Q: What surface of the target does the binder cover?

A: The target is a cyanobacterial VOC domain-containing protein. The binder, a nanobody, covers several strands and a loop near the N-terminus, a patch mixing hydrophobic and charged side chains. All structures and outcomes here are computed, and real binding may differ.

Q: The target sequence is: MSLGCSEAFVAIAAQDWPRAIAFYQALLDQPPRPCLENVYAEFHLPGLRLGIFKPGAQHRAEFAQPAQSAFSLCLEVMDLERAIAHLTQLGHPPTQPIVAASHGREVYAYDPEGNRLILHQGTRAGA

The starting nanobody, numbered sequentially rather than by an antibody scheme, is: EVQLVESGGGVVQPGGSLRLSCVASRIEVRKSVIAWYRQTPGNQRDWLATIVLAGMTFYADSVKGRFTVSRDNAKNTVYLQMNSLRPEDTALYYCRDEYNEYWGQGTLVTVSS

Structure prediction before any mutation:
């Protein structure tokens, strides 16, 4: 027996929707498409659609503590120091030092709503 | 090419109901973002309702509580159920594939006493 899932994507709630959109547009150097102002927008990442919606007032408590979630948006980047500089320029610098791991280096950052981003740069060894 | 065909428009009395259909071809509605708009002569198209990939729905304030968008993936069709219709709802109604930016041809709704 299976869920019968035919499609998947990630959606995040944004209490300050305009700020979240501006952040992701600048972070990804990509305008949202589609963009329904103060309602819903999508960004298109390699292999992932990221939806950003403004929650109804009756559901705000459901989304109030994103930083305590086990979920993270993992972003593979070509140059971790450049990515850190970019996030710093956007006002969202990583707060912890780079951590070295067996498959590369990584650091945590947070979007305007407090959702965790993991920036990862893999080793140049192909396999 | 993407094709979107609206139907179900017609003439209805104030307070009445209609259900519009948007049948898609060459795309799958379950993998897209489909919206409904309407247009009166001499005016811009006004956004009304949207259904996204996970089936979440969004509505303009002017129709919230009266209109409902839904989707039947097996029929590759998106619906707009319009209740409590008013004369100001008279317009040409369009569906749009927001992901690929294609418009349907439109279906006319007339609400008259």
């Amino acid at each position: 027996m299976s869920l019968g899932c035919s499609e998947a994507f990630v959606a995040i709630a944004a209490q300050d929707w305009p700020r979240a959109i501006a952040f992701y547009q600048a972070l990804l150097d990509q305008p949202p498409r589609p963009c329904l102002e103060n309602v819903y927008a999508e960004f298109h990442l390699p292999g992932l659609r990221l939806g950003i919606f403004k929650p109804g007032a009756q559901h705000r408590a459901e989304f109030a503590q994103p930083a305590q979630s086990a979920f993270s948006l993992c972003l593979e980047v070509m140059d971790l120091e450049r990515a850190i500089a970019h996030l710093t320029q956007l006002g969202h610098p990583p707060t912890q030092p780079i951590v070295a791991a067996s498959h590369g280096r990584e650091v945590y950052a947070y979007d305007p709503e407090g959702n965790r981003l993991i920036l990862h740069q893999g080793t140049r060894a192909g396999a | 090419e993407v094709q979107l065909v609206e139907s179900g428009g017609g003439v209805v009395q104030p307070g009445g109901s209609l259900r519009l259909s948007c049948v898609a071809s060459r795309i799958e509605v379950r993998k897209s973002v489909i919206a409904w708009y309407r247009q009166t002569p001499g005016n811009q198209r006004d956004w009304l309702a949207t259904i996204v990939l996970a089936g979440m729905t969004f509505y303009a304030d002017s129709v919230k509580g009266r209109f409902t968008v839904s989707r039947d993936n097996a029929k590759n069709t998106v619906y707009l159920q319009m209740n409590s219709l008013r004369p100001e709802d008279t317009a040409l109604y369009y569906c749009r594939d927001e992901y690929n930016e294609y418009w349907g041809q439109g279906t006319l709704v007339t609400v008259s006493s």

The first step is V33F/V52Y/M56V. Binder Val33 in CDR1 rests on target Pro34. In CDR2, Val52 meets target Tyr40, and Met56 grazes target Phe9 and Phe53. Does predicted affinity survive?

A: No, predicted affinity drops sharply, and no reliable pose emerges. Two aromatic rings may crowd sites that fit valine, though no single swap can be blamed.

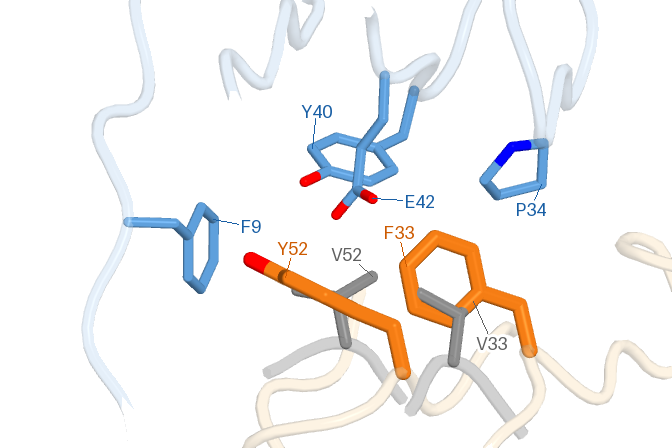
V33F and V52Y near target Pro34 and Tyr40, with old side chains gray, new ones orange and target residues blue. Dashes in these pictures mark polar contacts in a single prediction; a bond that most other predictions lack is treated as absent in the text.

Q: E28T changes a CDR1 glutamate with no steady target contact. Is it predicted to bind more strongly?

A: No, it appears comparable. Threonine makes no steady contact either, and the starting sequence remains the working design.

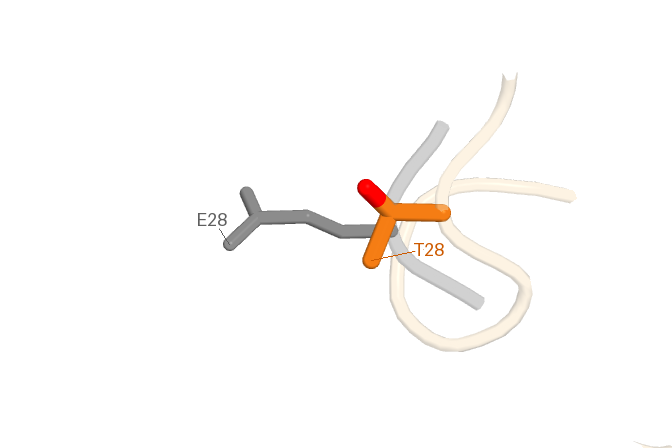
E28T, with no target residue close enough to draw.

Q: In CDR3, Tyr99 lies against target His44 and Arg49, its backbone hydrogen-bonded to target Arg33. Does Y99M help or harm?

A: It helps predicted binding and joins the working design. Methionine keeps the backbone bond and the His44 contact, trading Arg49 for packing on target Arg33 and Pro34. A flexible chain may settle here more easily than a ring.

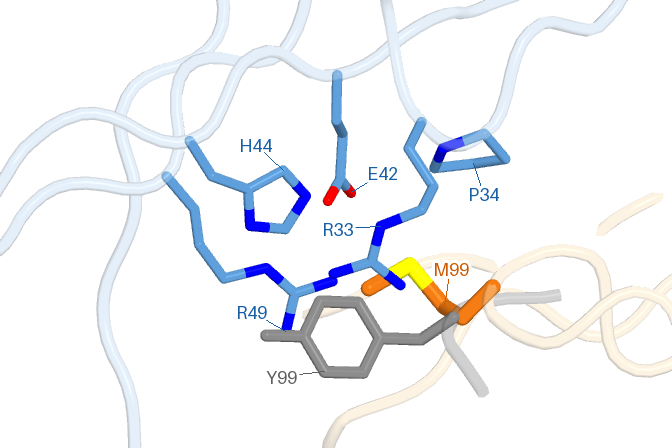
Y99M beside target Arg33, Pro34, His44 and Arg49.

Q: V33A trims the valine resting on target Pro34. Is the target expected to be bound less tightly?

A: Yes, far less tightly in the prediction, with no dependable pose. Valine's two methyl groups probably fill space against the proline that alanine leaves empty.

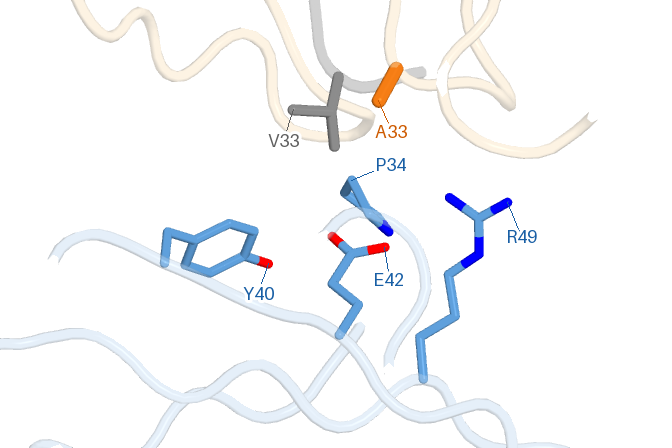
V33A near target Pro34 and Tyr40.

Q: V33A/L53I/E98R combines that swap with two others. Leu53 in CDR2 touches target Glu7, Phe9 and Arg49, and Glu98 in CDR3 touches target Pro34 and Leu36. Is weaker binding predicted?

A: Yes, much weaker binding is predicted, again without a settled pose. V33A does that alone, so this says little about its companions.

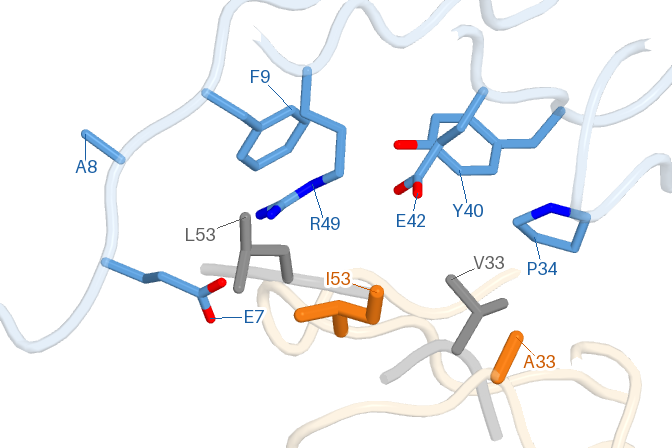
L53I and V33A near target Phe9, Pro34 and Arg49.

Q: L53I/G55N/E98R changes the same leucine and glutamate, plus CDR2's Gly55, which has no steady contact. How does it stack up against the working design?

A: Ahead in predicted binding, so all three carry forward. Ile53 keeps target Phe9 and Arg49, and Asn55 stays clear of the target. Arg98 retains the packing and adds a hydrogen bond to the backbone of target Cys35. That bond may contribute, but the swaps come together.

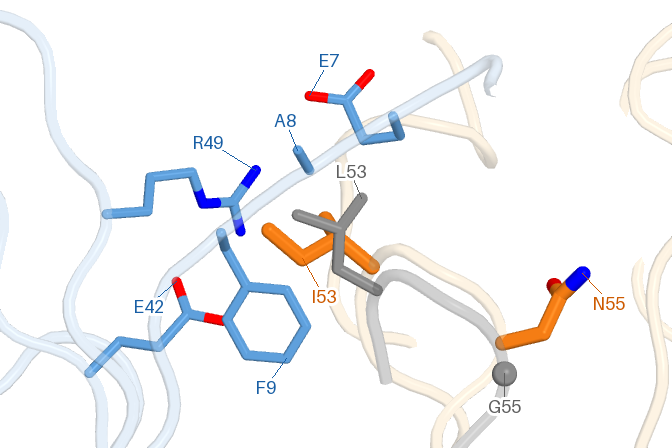
L53I and G55N near target Glu7, Phe9 and Arg49.

Q: Now R30W/I53S/F58E. Arg30 in CDR1 bonds to the backbone of target Ser6 and pairs with target Glu7. Ile53 sits on target Phe9 and Arg49, and Phe58 in CDR2 on target Val39, Tyr40 and Phe53. Is modelled affinity intact?

A: No, computed affinity falls steeply and the pose is uncertain. Losing a salt bridge while making two hydrophobic contacts polar is plausibly too much.

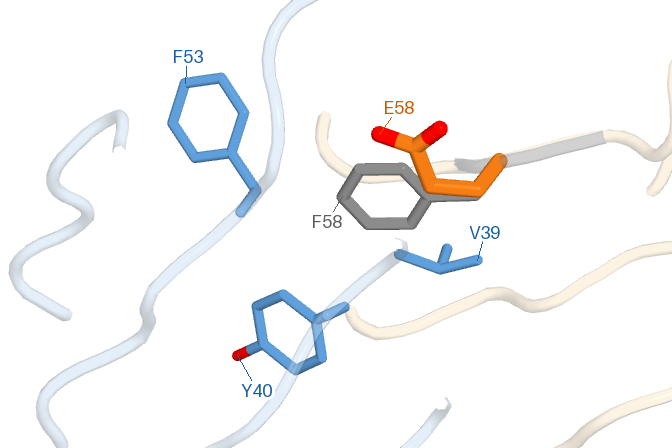
F58E laid onto the earlier design's pose, beside target Val39, Tyr40 and Phe53.

Q: Thr50 in CDR2 touches target Leu36. Is T50L predicted to bind more strongly?

A: Yes, it appears stronger in the prediction, and it enters the working design. Leucine holds Leu36 and also reaches target Tyr40. Its longer, nonpolar side chain likely fills this hydrophobic spot better.

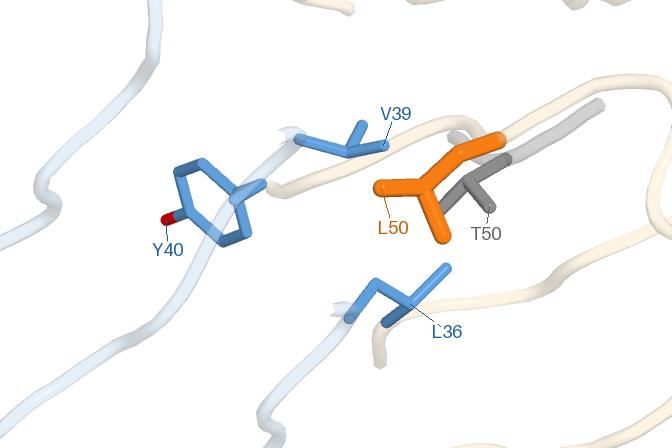
T50L beside target Leu36, Val39 and Tyr40.

Q: R30K/L50F/M99F alters Arg30's salt bridge to target Glu7, Leu50 against target Leu36 and Tyr40, and Met99 against target Arg33 and Pro34. Plainly, does it help or harm?

A: It harms predicted binding greatly, leaving no trustworthy pose. Either rigid ring may be too bulky, but their effects can't be separated.

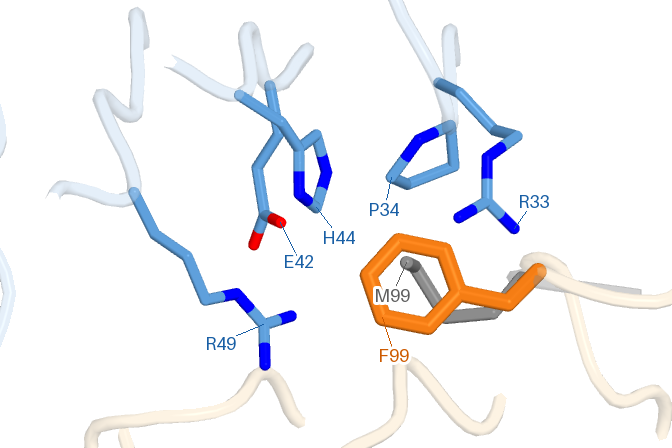
M99F laid onto the earlier design's pose, near target Arg33, Pro34 and His44.

Q: F58V shrinks the ring touching target Val39, Tyr40 and Phe53. Is the target predicted to be held less tightly?

A: Yes, less tightly as modelled. Valine reaches only Val39, while binder Met56 shifts from target Ala11 and Phe53 to Tyr40. The ring seems to span the patch and support its neighbor.

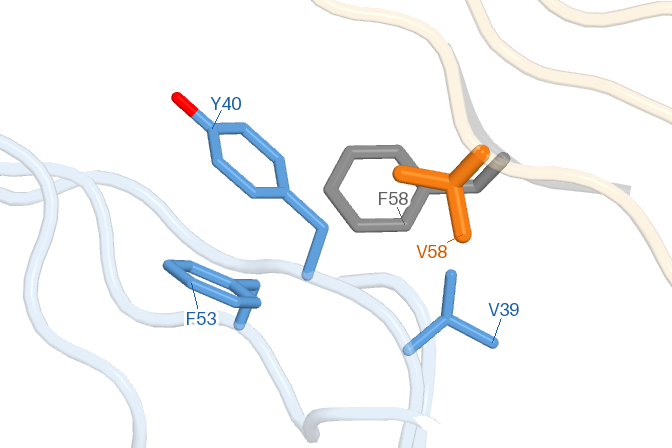
F58V beside target Val39, Tyr40 and Phe53.

Q: Arg98 lies on target Pro34 and Leu36 and bonds to the target's Cys35 backbone. Is R98I expected to bind less well?

A: Yes, weaker binding is predicted. Isoleucine keeps only Pro34, and binder Met99 loses its backbone bond to target Arg33. A short, branched chain may position CDR3 less well.

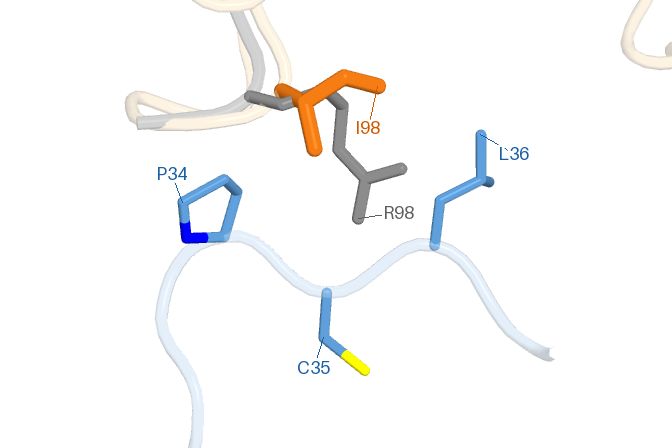
R98I beside target Pro34, Cys35 and Leu36.

Q: How does R98K, at that same arginine, compare with the working design?

A: Roughly level in the prediction, and arginine stays. Lysine only brushes those three target residues, so the contacts don't explain the tie. Length and positive charge may matter more than the hydrogen bond.

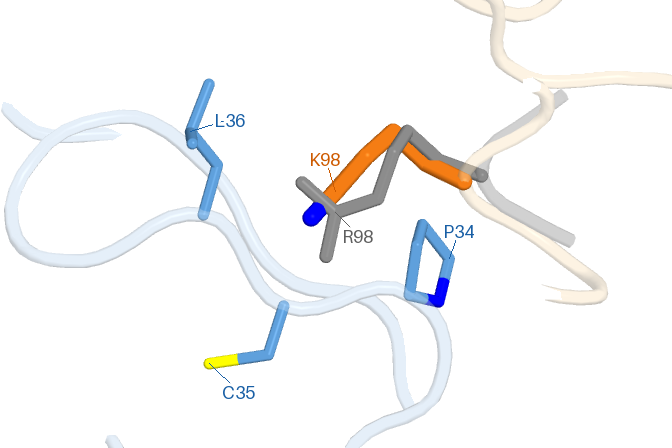
R98K beside target Pro34, Cys35 and Leu36.

Q: Ile53 rests on target Phe9 and Arg49. Does I53M preserve the computed affinity?

A: Yes, predicted affinity is intact, though Ile53 is retained. Methionine keeps both contacts and adds target Glu7, suggesting this site accepts different nonpolar shapes.

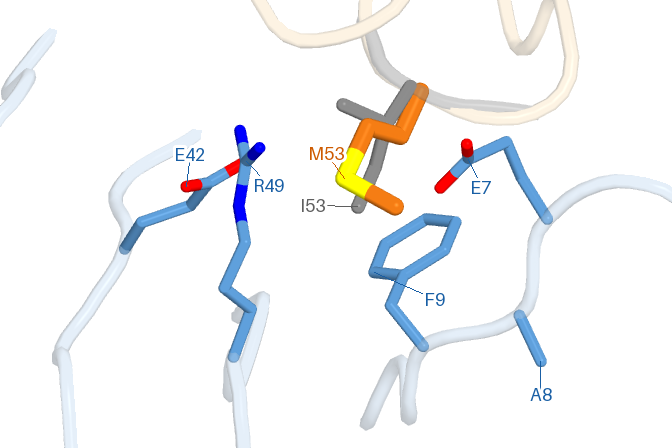
I53M near target Glu7, Phe9 and Arg49.

Q: I53L/R98S/N100F changes that isoleucine, the arginine along target Pro34 to Leu36, and CDR3's Asn100, which grazes target Arg33. Is stronger binding predicted?

A: No, it appears weaker as modelled. Leu53 touches target Glu7, Phe9 and Arg49, Ser98 keeps only Pro34, and Phe100 finds no steady partner. Shortening residue 98 is a likely cause, echoing R98I, but it isn't isolated here.

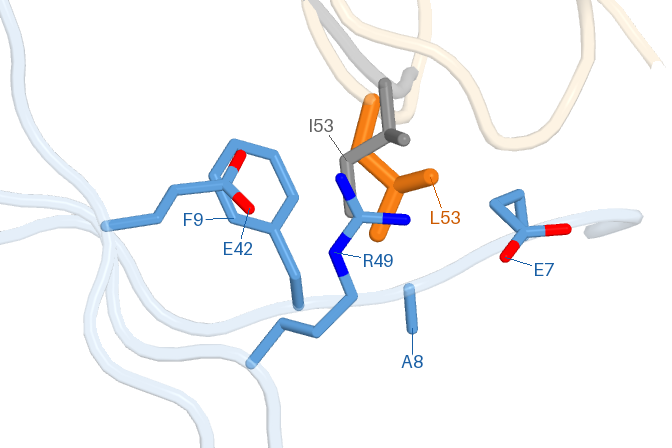
I53L near target Glu7, Phe9 and Arg49.

Q: F58W enlarges the ring on target Val39, Tyr40 and Phe53. Does that help or harm?

A: It harms predicted binding. Tryptophan touches all three, but binder Met56 loses target Ala11 and Phe53. The larger ring may nudge its neighbor aside.

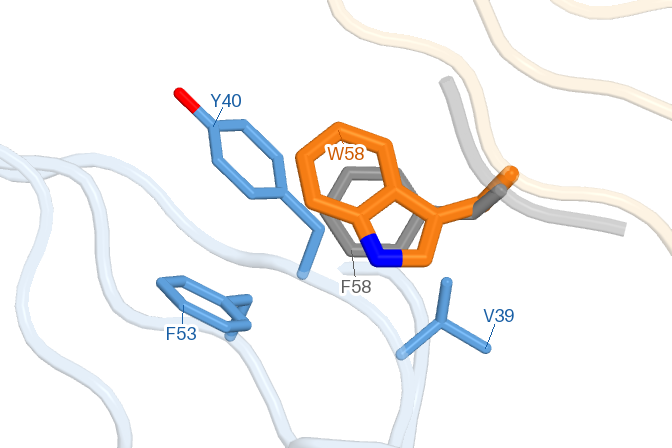
F58W beside target Val39, Tyr40 and Phe53.

Q: F58D puts aspartate in place of that phenylalanine. Is the grip expected to loosen?

A: Yes, the modelled grip is far looser. Aspartate just skims target Val39, and binder Met56 loses target Phe53. A short, charged group probably cannot cover this greasy patch and is costly to bury.

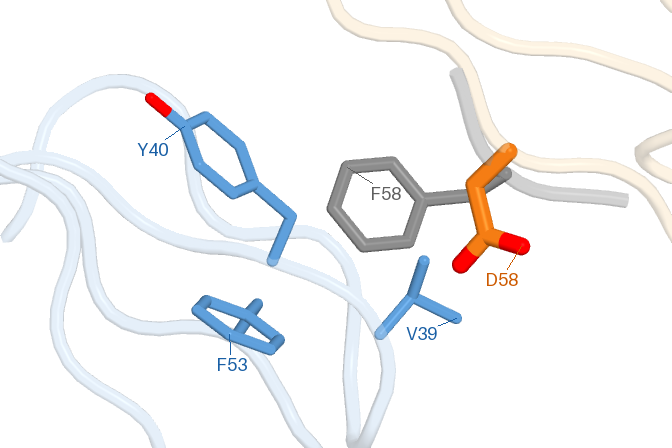
F58D beside target Val39, Tyr40 and Phe53.

Q: Arg30 forms a salt bridge with target Glu7. Is weaker binding predicted for R30K alone?

A: No, comparable binding is expected, and Arg30 stays. Lysine hardly reaches Glu7, so the close pairing seems dispensable, at least while the charge remains.

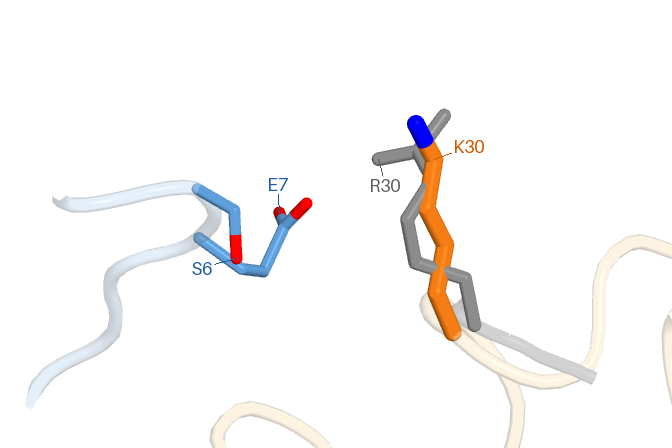
R30K near target Ser6 and Glu7.

Q: L50G/F58I/N100G changes Leu50 on target Leu36 and Tyr40, Phe58 on target Val39, Tyr40 and Phe53, and Asn100 at the fringe of target Arg33. Where does it stand?

A: Far behind in the prediction, with no credible pose. Together the swaps presumably strip away much of the packing around Tyr40.

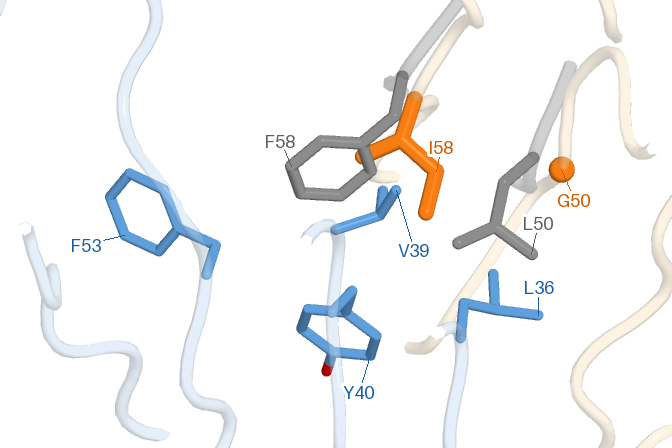
F58I and L50G near target Leu36, Val39, Tyr40 and Phe53.

Q: R30S/V33I/L50I alters the binder's contacts with target Glu7, with Pro34, and with Leu36 and Tyr40, respectively. Does modelled affinity hold?

A: No, predicted affinity drops a long way. Ser30 scarcely meets Glu7, Ile33 stays on Pro34, and Ile50 loses Tyr40. Binder Arg98 also loses target Leu36, and Met99 its packing on target Arg33. Small shape changes may unseat CDR3, though the cause is unresolved.

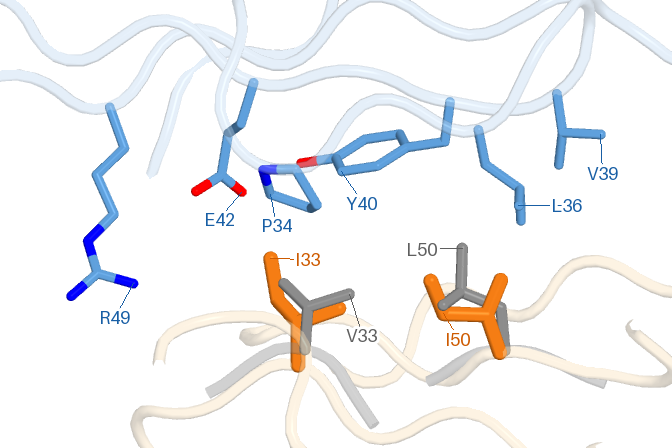
V33I and L50I near target Pro34, Leu36 and Tyr40.

Q: Which design is best overall?

A: The one carrying T50L/L53I/G55N/E98R/Y99M. It is predicted to bind far better than the start, with a confidently modelled interface.

Its sequence is: EVQLVESGGGVVQPGGSLRLSCVASRIEVRKSVIAWYRQTPGNQRDWLALIVIANMTFYADSVKGRFTVSRDNAKNTVYLQMNSLRPEDTALYYCRDRMNEYWGQGTLVTVSS

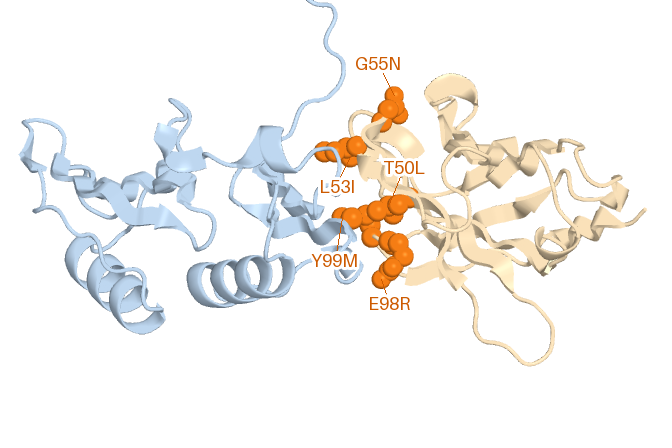
The final complex, target pale blue and binder pale orange, with side chains changed from the start as orange spheres.

Q: What does this target want from a binder?

A: The predictions favor closely fitted hydrophobic packing. Binder Leu50 and Phe58, with Trp47 and Val52, cover target Leu36, Val39 and Tyr40, while Met56 reaches target Phe9, Ala11 and Phe53. Binder position 53 takes isoleucine or methionine against target Phe9 and Arg49.

Around target Pro34, they favor valine at binder position 33, a long positive side chain at 98, and methionine over tyrosine at 99. Arginine or lysine serves at 30, near target Glu7.

They argue against trimming Val33, shortening Arg98, or making Phe58 smaller, larger or acidic. Aromatic rings at binder positions 33, 50 and 52 also look risky, though that evidence comes only from combined swaps.